An arginine stands at one end of this binding site on ADP-ribosylation factor-like protein 16 from Homosclerophorida, offering a positive charge beside a stretch of largely nonpolar helical surface. The binder is a 65-residue minibinder. Every structure and binding outcome described here is a computational prediction, with nothing measured.

Target sequence: MCLLLGVRGVGKTLLLKQLQAVLSGEQVNQKETPPTIPTVGTNLVTLKFGKKTCTVRELGGCMAPIWNSYFKGVTHLIFMIDLAHRQQVAASCIELLNSLSSNDLQEVRVLILFNKIDIEVPVGMTFTEISSILRLDDIMSTSPQTVDVLHCSAIRGDGLSEVVQWLETHASHN

Starting design: MSEEEFKRKLKFLAIMLLIFQYYLKFMKEDGYSDEELEEEAIKFLKKQSKNLRELIKEYEESEKQ

This is the structural model for those sequences.
Amino acid sequence: MCLLLGVRGVGKTLLLKQLQAVLSGEQVNQKETPPTIPTVGTNLVTLKFGKKTCTVRELGGCMAPIWNSYFKGVTHLIFMIDLAHRQQVAASCIELLNSLSSNDLQEVRVLILFNKIDIEVPVGMTFTEISSILRLDDIMSTSPQTVDVLHCSAIRGDGLSEVVQWLETHASHN
Amino acid sequence: MSEEEFKRKLKFLAIMLLIFQYYLKFMKEDGYSDEELEEEAIKFLKKQSKNLRELIKEYEESEKQ
Repeated sequence: MCLLLGVRGVGKTLLLKQLQAVLSGEQVNQKETPPTIPTVGTNLVTLKFGKKTCTVRELGGCMAPIWNSYFKGVTHLIFMIDLAHRQQVAASCIELLNSLSSNDLQEVRVLILFNKIDIEVPVGMTFTEISSILRLDDIMSTSPQTVDVLHCSAIRGDGLSEVVQWLETHASHN
Repeated sequence: MSEEEFKRKLKFLAIMLLIFQYYLKFMKEDGYSDEELEEEAIKFLKKQSKNLRELIKEYEESEKQ
């Protein structure tokens, strides 16, 4: 079981739809508009990589106080962070550290996924500045989990093939 | 709980405190009032104080075995 977490509005639901489109052979359409409402509750999606599959559970960002209720039996975690808003970046990292500190997640494989949802909107900070504020090197060196980092744009489709490859390589089963 | 695990979780709490300073800085730069910043700081610190007390208790209990 792979768990998809992130604060409200980071693009989790759109990511899943775009990954399904990539795997089905559809073109990733930049004109496709995401649903306008935040995810309430959970969403369960099975991704197919030929004969291999991976089940992904998305939790709504508003559920952050009870995310830990879903941690048992999780083997892989995708934690999604939106780079467009610096305050949201800081809030996201606090929630990431809360999740990584959970006794139930100490042996999971983690993907930190940075998303740039609104590339046409000015970004307030460079990645170097964000990485320094996040203490990303400290998080990765301190974490008992295996932590990987990828970048994507769920709306534009950039970086999605790398996310697909990560899921197929690490989280999928025959 | 091992001593290594305890030190690691303490370091995560320390990193959260450092990140939270930037969270407050960004709120102030974005025009939030001092009262709003204070409310966020109190909420955060109460949660971290509880987490720290629980972490210390868990570690002390594991040393009594």

The binder's first helix lies along the site. Its Glu29 and Asp30 pair with that arginine, the target's Arg86, while its Phe12, Ile15, Met16 and Ile19 cover a patch around the target's Ile94 and Leu97. At the far end, the binder's Arg8, Lys9 and Lys11 reach the target near Asn103 and Thr142. Each trial makes one mutation in the working design, the best binder predicted so far.

## Trial 1: Phe26 to Asn

Changing the binder's Phe26 to Asn is predicted to impair binding. The phenyl ring, late in the first helix, rests against the target's Arg86, Gln87, Met125 and Ile133. The small, polar asparagine only grazes Arg86 and Gln87, and the salt bridge from the binder's Asp30 also disappears. Lost nonpolar coverage is a likely cause, and Phe26 stays.

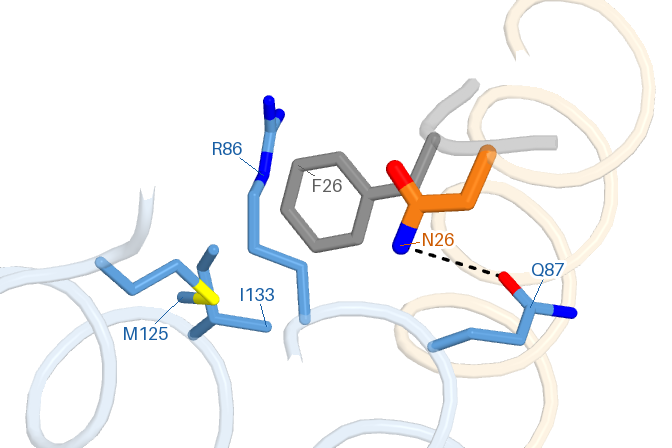
Phe26 to Asn beside the target's Arg86, Gln87, Met125 and Ile133, with the old side chain gray, the new one orange and target residues blue. In every panel, a dashed line is a polar contact in that particular model; the text follows the consensus of the predictions, so the two can differ.

## Trial 2: Met16 to Tyr

With the binder's Met16 changed to Tyr, predicted binding is far weaker than for the working design. Methionine lies against the target's Leu97 and Asn98, midway along the site. The variant yields no reliable bound arrangement, so its contacts cannot be read. A rigid, bulky ring may not fit where a flexible chain does.

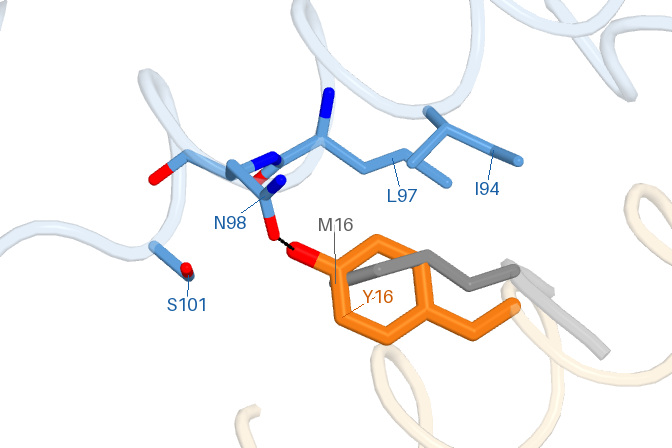
Met16 to Tyr near the target's Ile94, Leu97, Asn98 and Ser101.

## Trial 3: Gln48 to His

When Gln48 to His is introduced into the binder's second helix, predicted binding improves. Neither side chain makes lasting contact with the target, so the interface offers no explanation, though an effect on the binder's own structure is possible. His48 joins the working design.

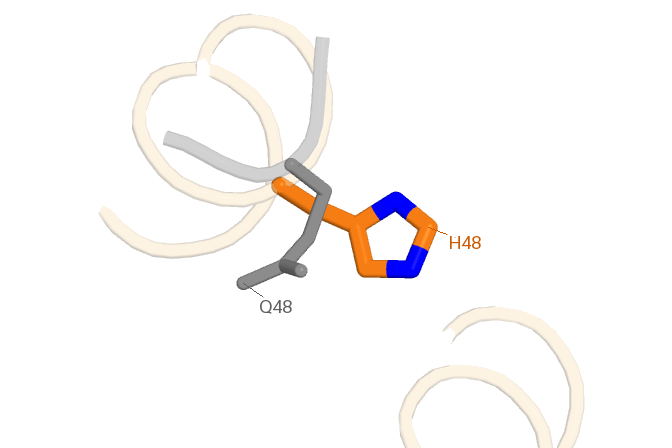
Gln48 to His, with no target residue close enough to draw.

## Trial 4: Phe26 to Met

The Phe26 to Met variant looks, in the model, like a far worse binder than the working design. Methionine keeps the ring's contact with the target's Arg86 but gives up Gln87, Met125 and Ile133. Being nonpolar is apparently not enough here, and the breadth of the ring may matter too.

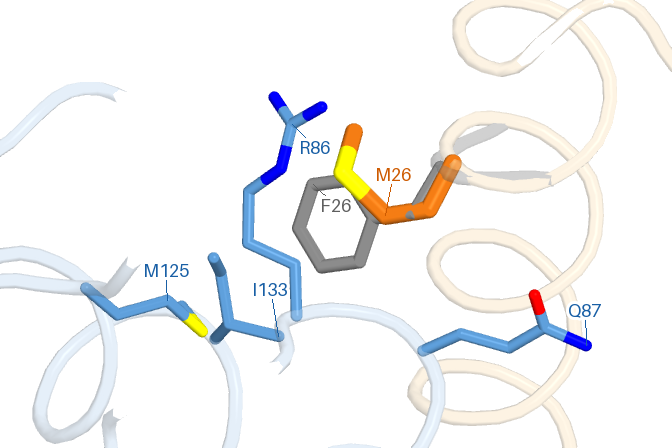
Phe26 to Met with the target's Arg86, Gln87, Met125 and Ile133.

## Trial 5: Glu54 to Asn

Prediction places the binder's Glu54 to Asn mutation about level with the working design. This second-helix position has no stable contact with the target before or after, which probably explains why removing its charge matters little. Glu54 is retained.

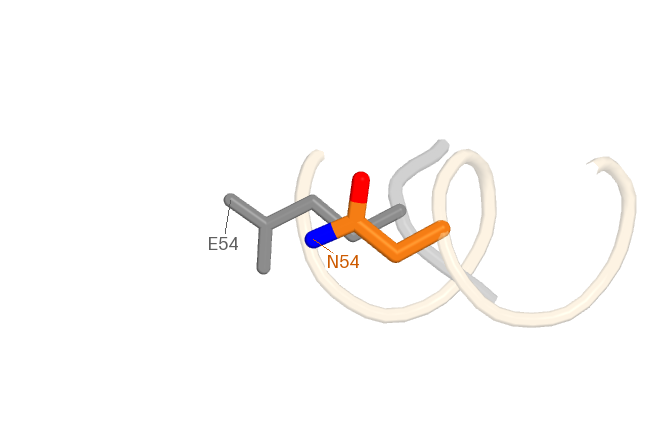
Glu54 to Asn, with no target residue within drawing range.

## Trial 6: Glu5 to Gln

With Glu5 changed to Gln, the binder is expected to hold the target about as firmly as before. Glutamate, near the start of the first helix, only brushes the target's Asn103, and glutamine finds no regular partner. So faint a contact seems dispensable, but the mutation brings no gain and is not kept.

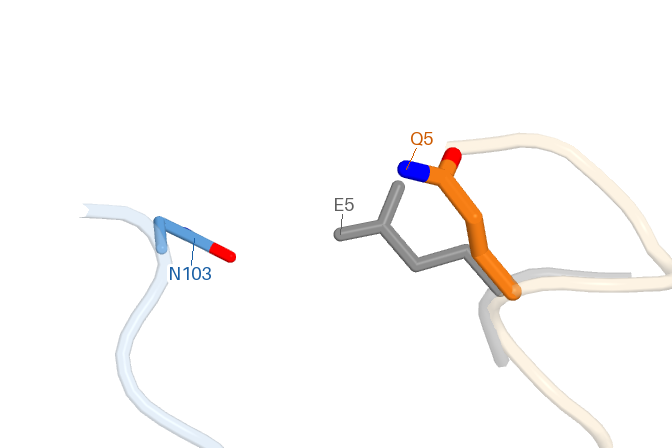
Glu5 to Gln near the target's Asn103.

## Trial 7: Leu17 to Val

Computed binding improves with the binder's Leu17 changed to Val. Neither residue engages the target steadily, but nearby first-helix contacts shift. The binder's Lys11 gains a salt bridge to the target's Asp138, while the binder's Ile15 and Phe26 lose touch with the target's Asp138 and Ile133, respectively. The smaller side chain may let the helix settle differently. Val17 is carried forward.

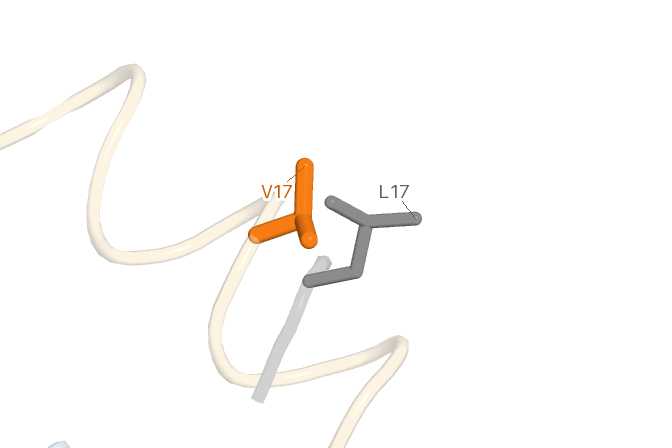
Leu17 to Val, with no target residue near enough to show.

## Trial 8: Met16 to Gln

With the binder's Met16 changed to Gln, predicted binding is stronger than for the working design. Glutamine keeps methionine's contact with the target's Leu97, adds contact with Ile94, and forms hydrogen bonds to Asn98 and the backbone of Ile94.

Glutamine is slender and flexible like methionine, unlike tyrosine, but ends in an amide. It probably suits this spot because its carbon chain can lie on nonpolar surface while its tip reaches polar partners. Gln16 enters the working design.

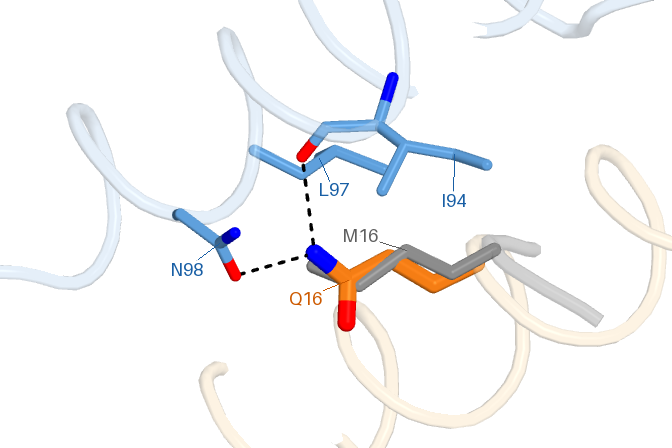
Met16 to Gln among the target's Ile94, Leu97 and Asn98.

## Trial 9: Ile19 to Val

Introducing Ile19 to Val into the binder weakens predicted binding. Isoleucine nestles among the target's Ala90, Cys93, Ile94 and Leu134. Valine, one carbon smaller, trades Leu134 for Ile133, and farther along the helix the binder's Arg8, Lys11 and Phe12 lose interactions with the target's Thr142. Isoleucine's extra reach may help seat the whole helix, and it stays.

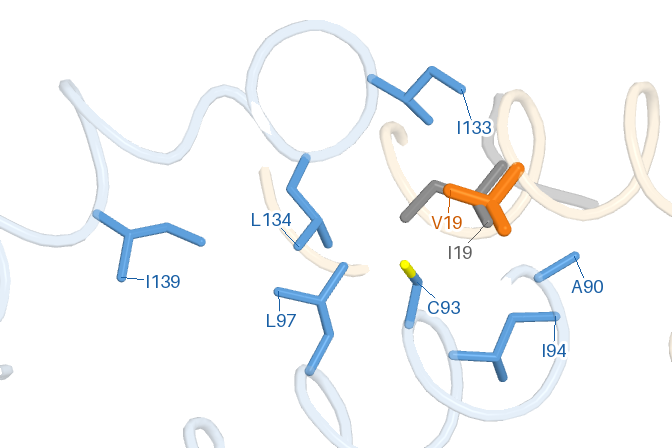
Ile19 to Val amid the target's Ala90, Cys93, Ile94, Ile133 and Leu134.

## Trial 10: Tyr32 to His

In the model, the Tyr32 to His variant looks like neither a better nor a worse binder than the working design. From the binder's loop between its helices, either ring just skims the target's Gln87. Little seems to depend on this peripheral contact, and Tyr32 remains.

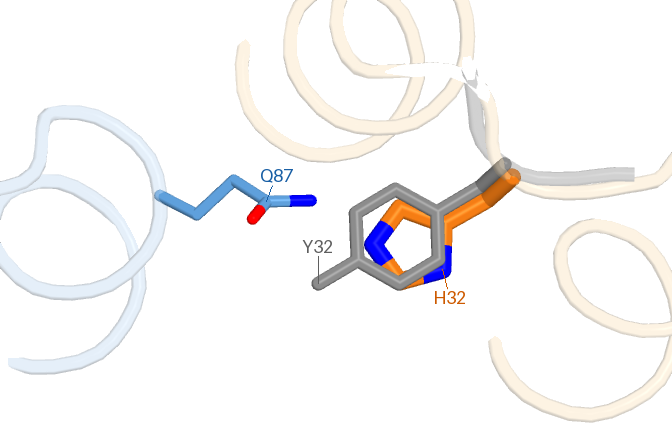
Tyr32 to His next to the target's Gln87.

## Trial 11: Lys9 to Arg

Prediction puts the binder's Lys9 to Arg mutation far below the working design. Lysine now lies against the target's Ser101 and hydrogen bonds to its backbone and to Asn103. Arginine keeps only the Asn103 bond, and the salt bridge between the binder's Lys11 and the target's Asp138 also breaks. Since the charge is unchanged, the fit of lysine's compact tip probably matters.

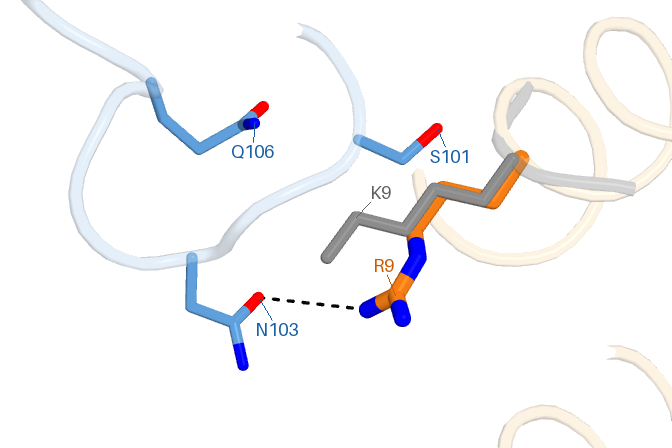
Lys9 to Arg by the target's Ser101, Asn103 and Gln106.

## Trial 12: Leu18 to Tyr

With Leu18 changed to Tyr, the binder is predicted to hold the target about as firmly as the working design does. Leucine, on the flank of the first helix, hardly reaches the target's Arg135. Tyrosine leans on it and hydrogen bonds to the backbone of the target's Ile133. Why these additions bring no clear gain is unexplained, and Leu18 is kept.

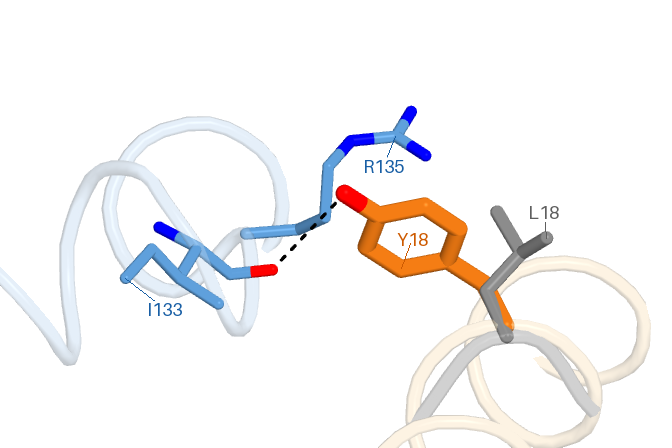
Leu18 to Tyr alongside the target's Ile133 and Arg135.

## Trial 13: Arg8 to Gln

The binder's Arg8 to Gln variant shows impaired binding in the model. Arginine, early in the first helix, stretches over the target's Thr142 and Pro144 and hydrogen bonds to Gln106. The shorter, neutral glutamine loses that bond and scarcely meets the other residues. Reach likely counts here, though the mutation removes length and charge together. Arg8 stays.

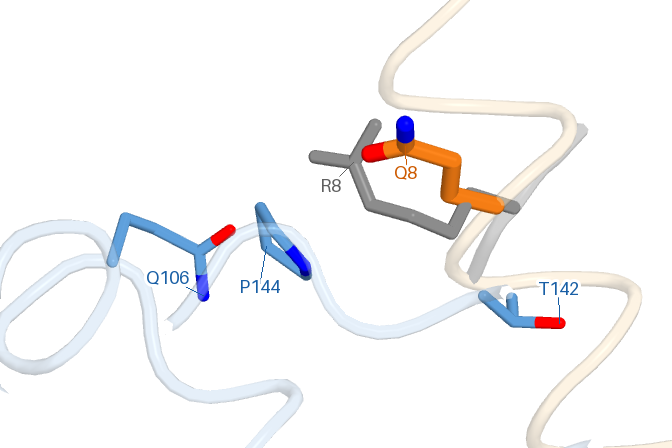
Arg8 to Gln with the target's Gln106, Thr142 and Pro144.

## Trial 14: Lys9 to Glu

With the binder's Lys9 changed to Glu, computed binding is much weaker than for the working design. Glutamate still touches and hydrogen bonds to the target's Ser101, but lysine's bonds to that residue's backbone and to Asn103 are gone. The binder's Gln16 also loses its bond to the target's Ile94 backbone.

A carboxylate cannot donate a hydrogen bond to a backbone carbonyl as lysine can. Arginine misses the Ser101 backbone too, suggesting that this position needs a precisely placed donor.

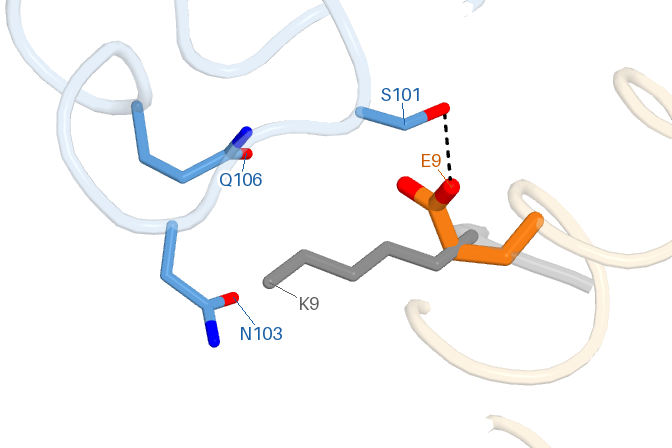
Lys9 to Glu near the target's Ser101, Asn103 and Gln106.

## Trial 15: Glu29 to Tyr

When Glu29 to Tyr is introduced at the end of the binder's first helix, predicted binding weakens. Glutamate forms a salt bridge with the target's Arg86, whereas tyrosine merely rests against it. Aromatic rings often pair well with arginine, but here an opposite charge appears to be worth more. Glu29 is retained.

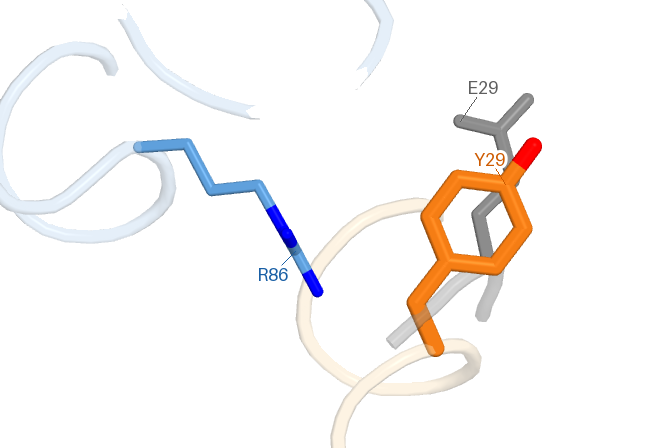
Glu29 to Tyr beside the target's Arg86.

## Trial 16: Met27 to Tyr

The Met27 to Tyr variant is modelled as a much worse binder than the working design. Both side chains touch the target's Gln87, so the local contact does not explain the drop. At the helix's other end, the binder's Arg8, Lys11 and Phe12 lose interactions with the target's Thr142, hinting that the bulkier ring shifts the helix. Met27 remains.

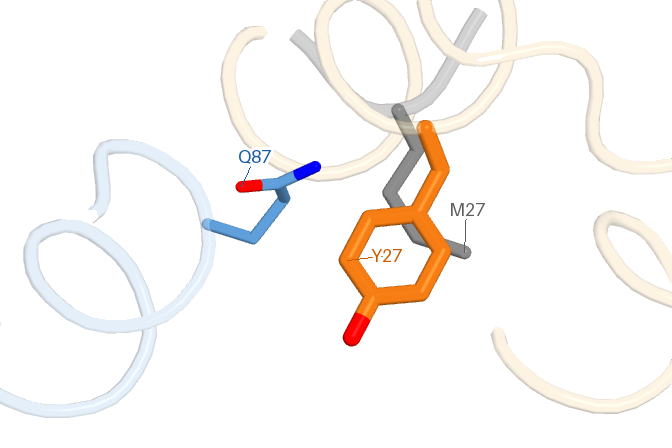
Met27 to Tyr against the target's Gln87.

## Trial 17: Phe26 to Met

Tried again, now with Gln16 and Val17 in the binder, Phe26 to Met is predicted to fall far below the working design. Phenylalanine here touches the target's Arg86 and Met125, while methionine keeps only Arg86. The binder's Tyr22 picks up Met125, apparently without making up for the ring.

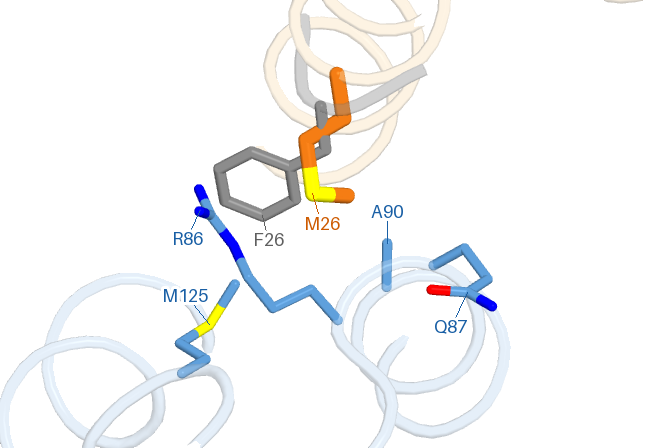
Phe26 to Met with the target's Arg86, Gln87, Ala90 and Met125.

## Trial 18: Asp30 to Asn

With Asp30 changed to Asn, the binder is expected to hold the target far less firmly. Aspartate forms a salt bridge with the target's Arg86, while asparagine, similar in shape but neutral, makes no lasting contact. Distant interactions with the target's Thr142 fade as well. So close a substitution points to the negative charge as the important feature, and Asp30 stays.

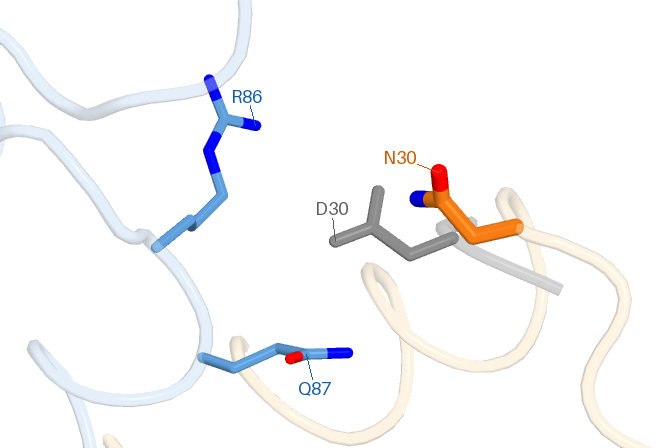
Asp30 to Asn near the target's Arg86 and Gln87.

## Trial 19: Phe26 to Gln

Predicted binding is greatly impaired by changing the binder's Phe26 to Gln. Glutamine touches the target's Arg86 but loses Met125, and binder interactions with the target's Thr142 again fall away. Asparagine, methionine and glutamine all lack a broad, flat face and all lose Met125, suggesting that the ring is needed to span this part of the site.

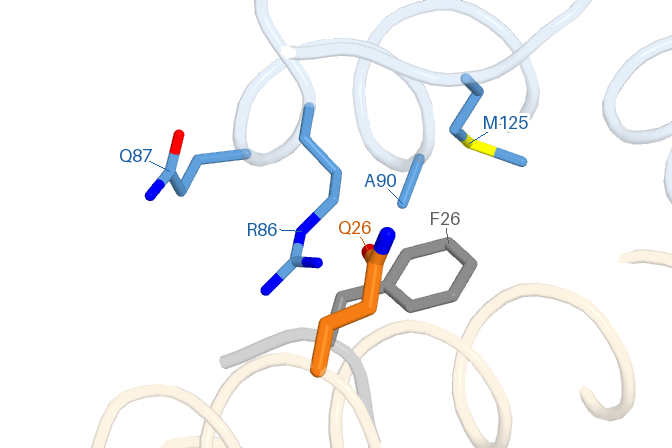
Phe26 to Gln among the target's Arg86, Gln87, Ala90 and Met125.

## What the target wants

The best design overall carries Gln48 to His, Leu17 to Val and Met16 to Gln. It is predicted to bind far better than the starting design, with a confidently modelled interface.

Final design: MSEEEFKRKLKFLAIQVLIFQYYLKFMKEDGYSDEELEEEAIKFLKKHSKNLRELIKEYEESEKQ

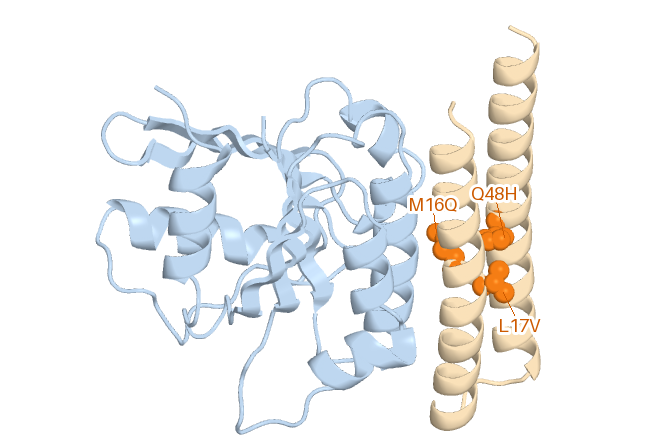
The final complex, with the target pale blue, the binder pale orange and the side chains that differ from the start as orange spheres.

The predictions favor a helix anchored at both ends. Around the target's Arg86, they favor acidic side chains at binder positions 29 and 30 and a phenylalanine at 26 that also reaches the target's Met125. At the other end, they favor arginine at binder position 8, spanning the target's Gln106, Thr142 and Pro144, and lysine at 9, bonding to the target's Ser101 backbone and Asn103.

In between, the binder does best with isoleucine filling the nonpolar pocket at 19 and a slim, polar-tipped glutamine at 16. Its Lys11, Phe12, Ile15, Tyr22 and Tyr23 also line the interface, but were never varied. Its Val17 and His48 appear to help indirectly, while the mutations at 5, 18, 32 and 54 make little difference.

The predictions argue against tyrosine at binder positions 16 and 27, shrinking 8 or 19, giving up the ring at 26, neutralizing 29 or 30, and replacing Lys9, even with another positive residue.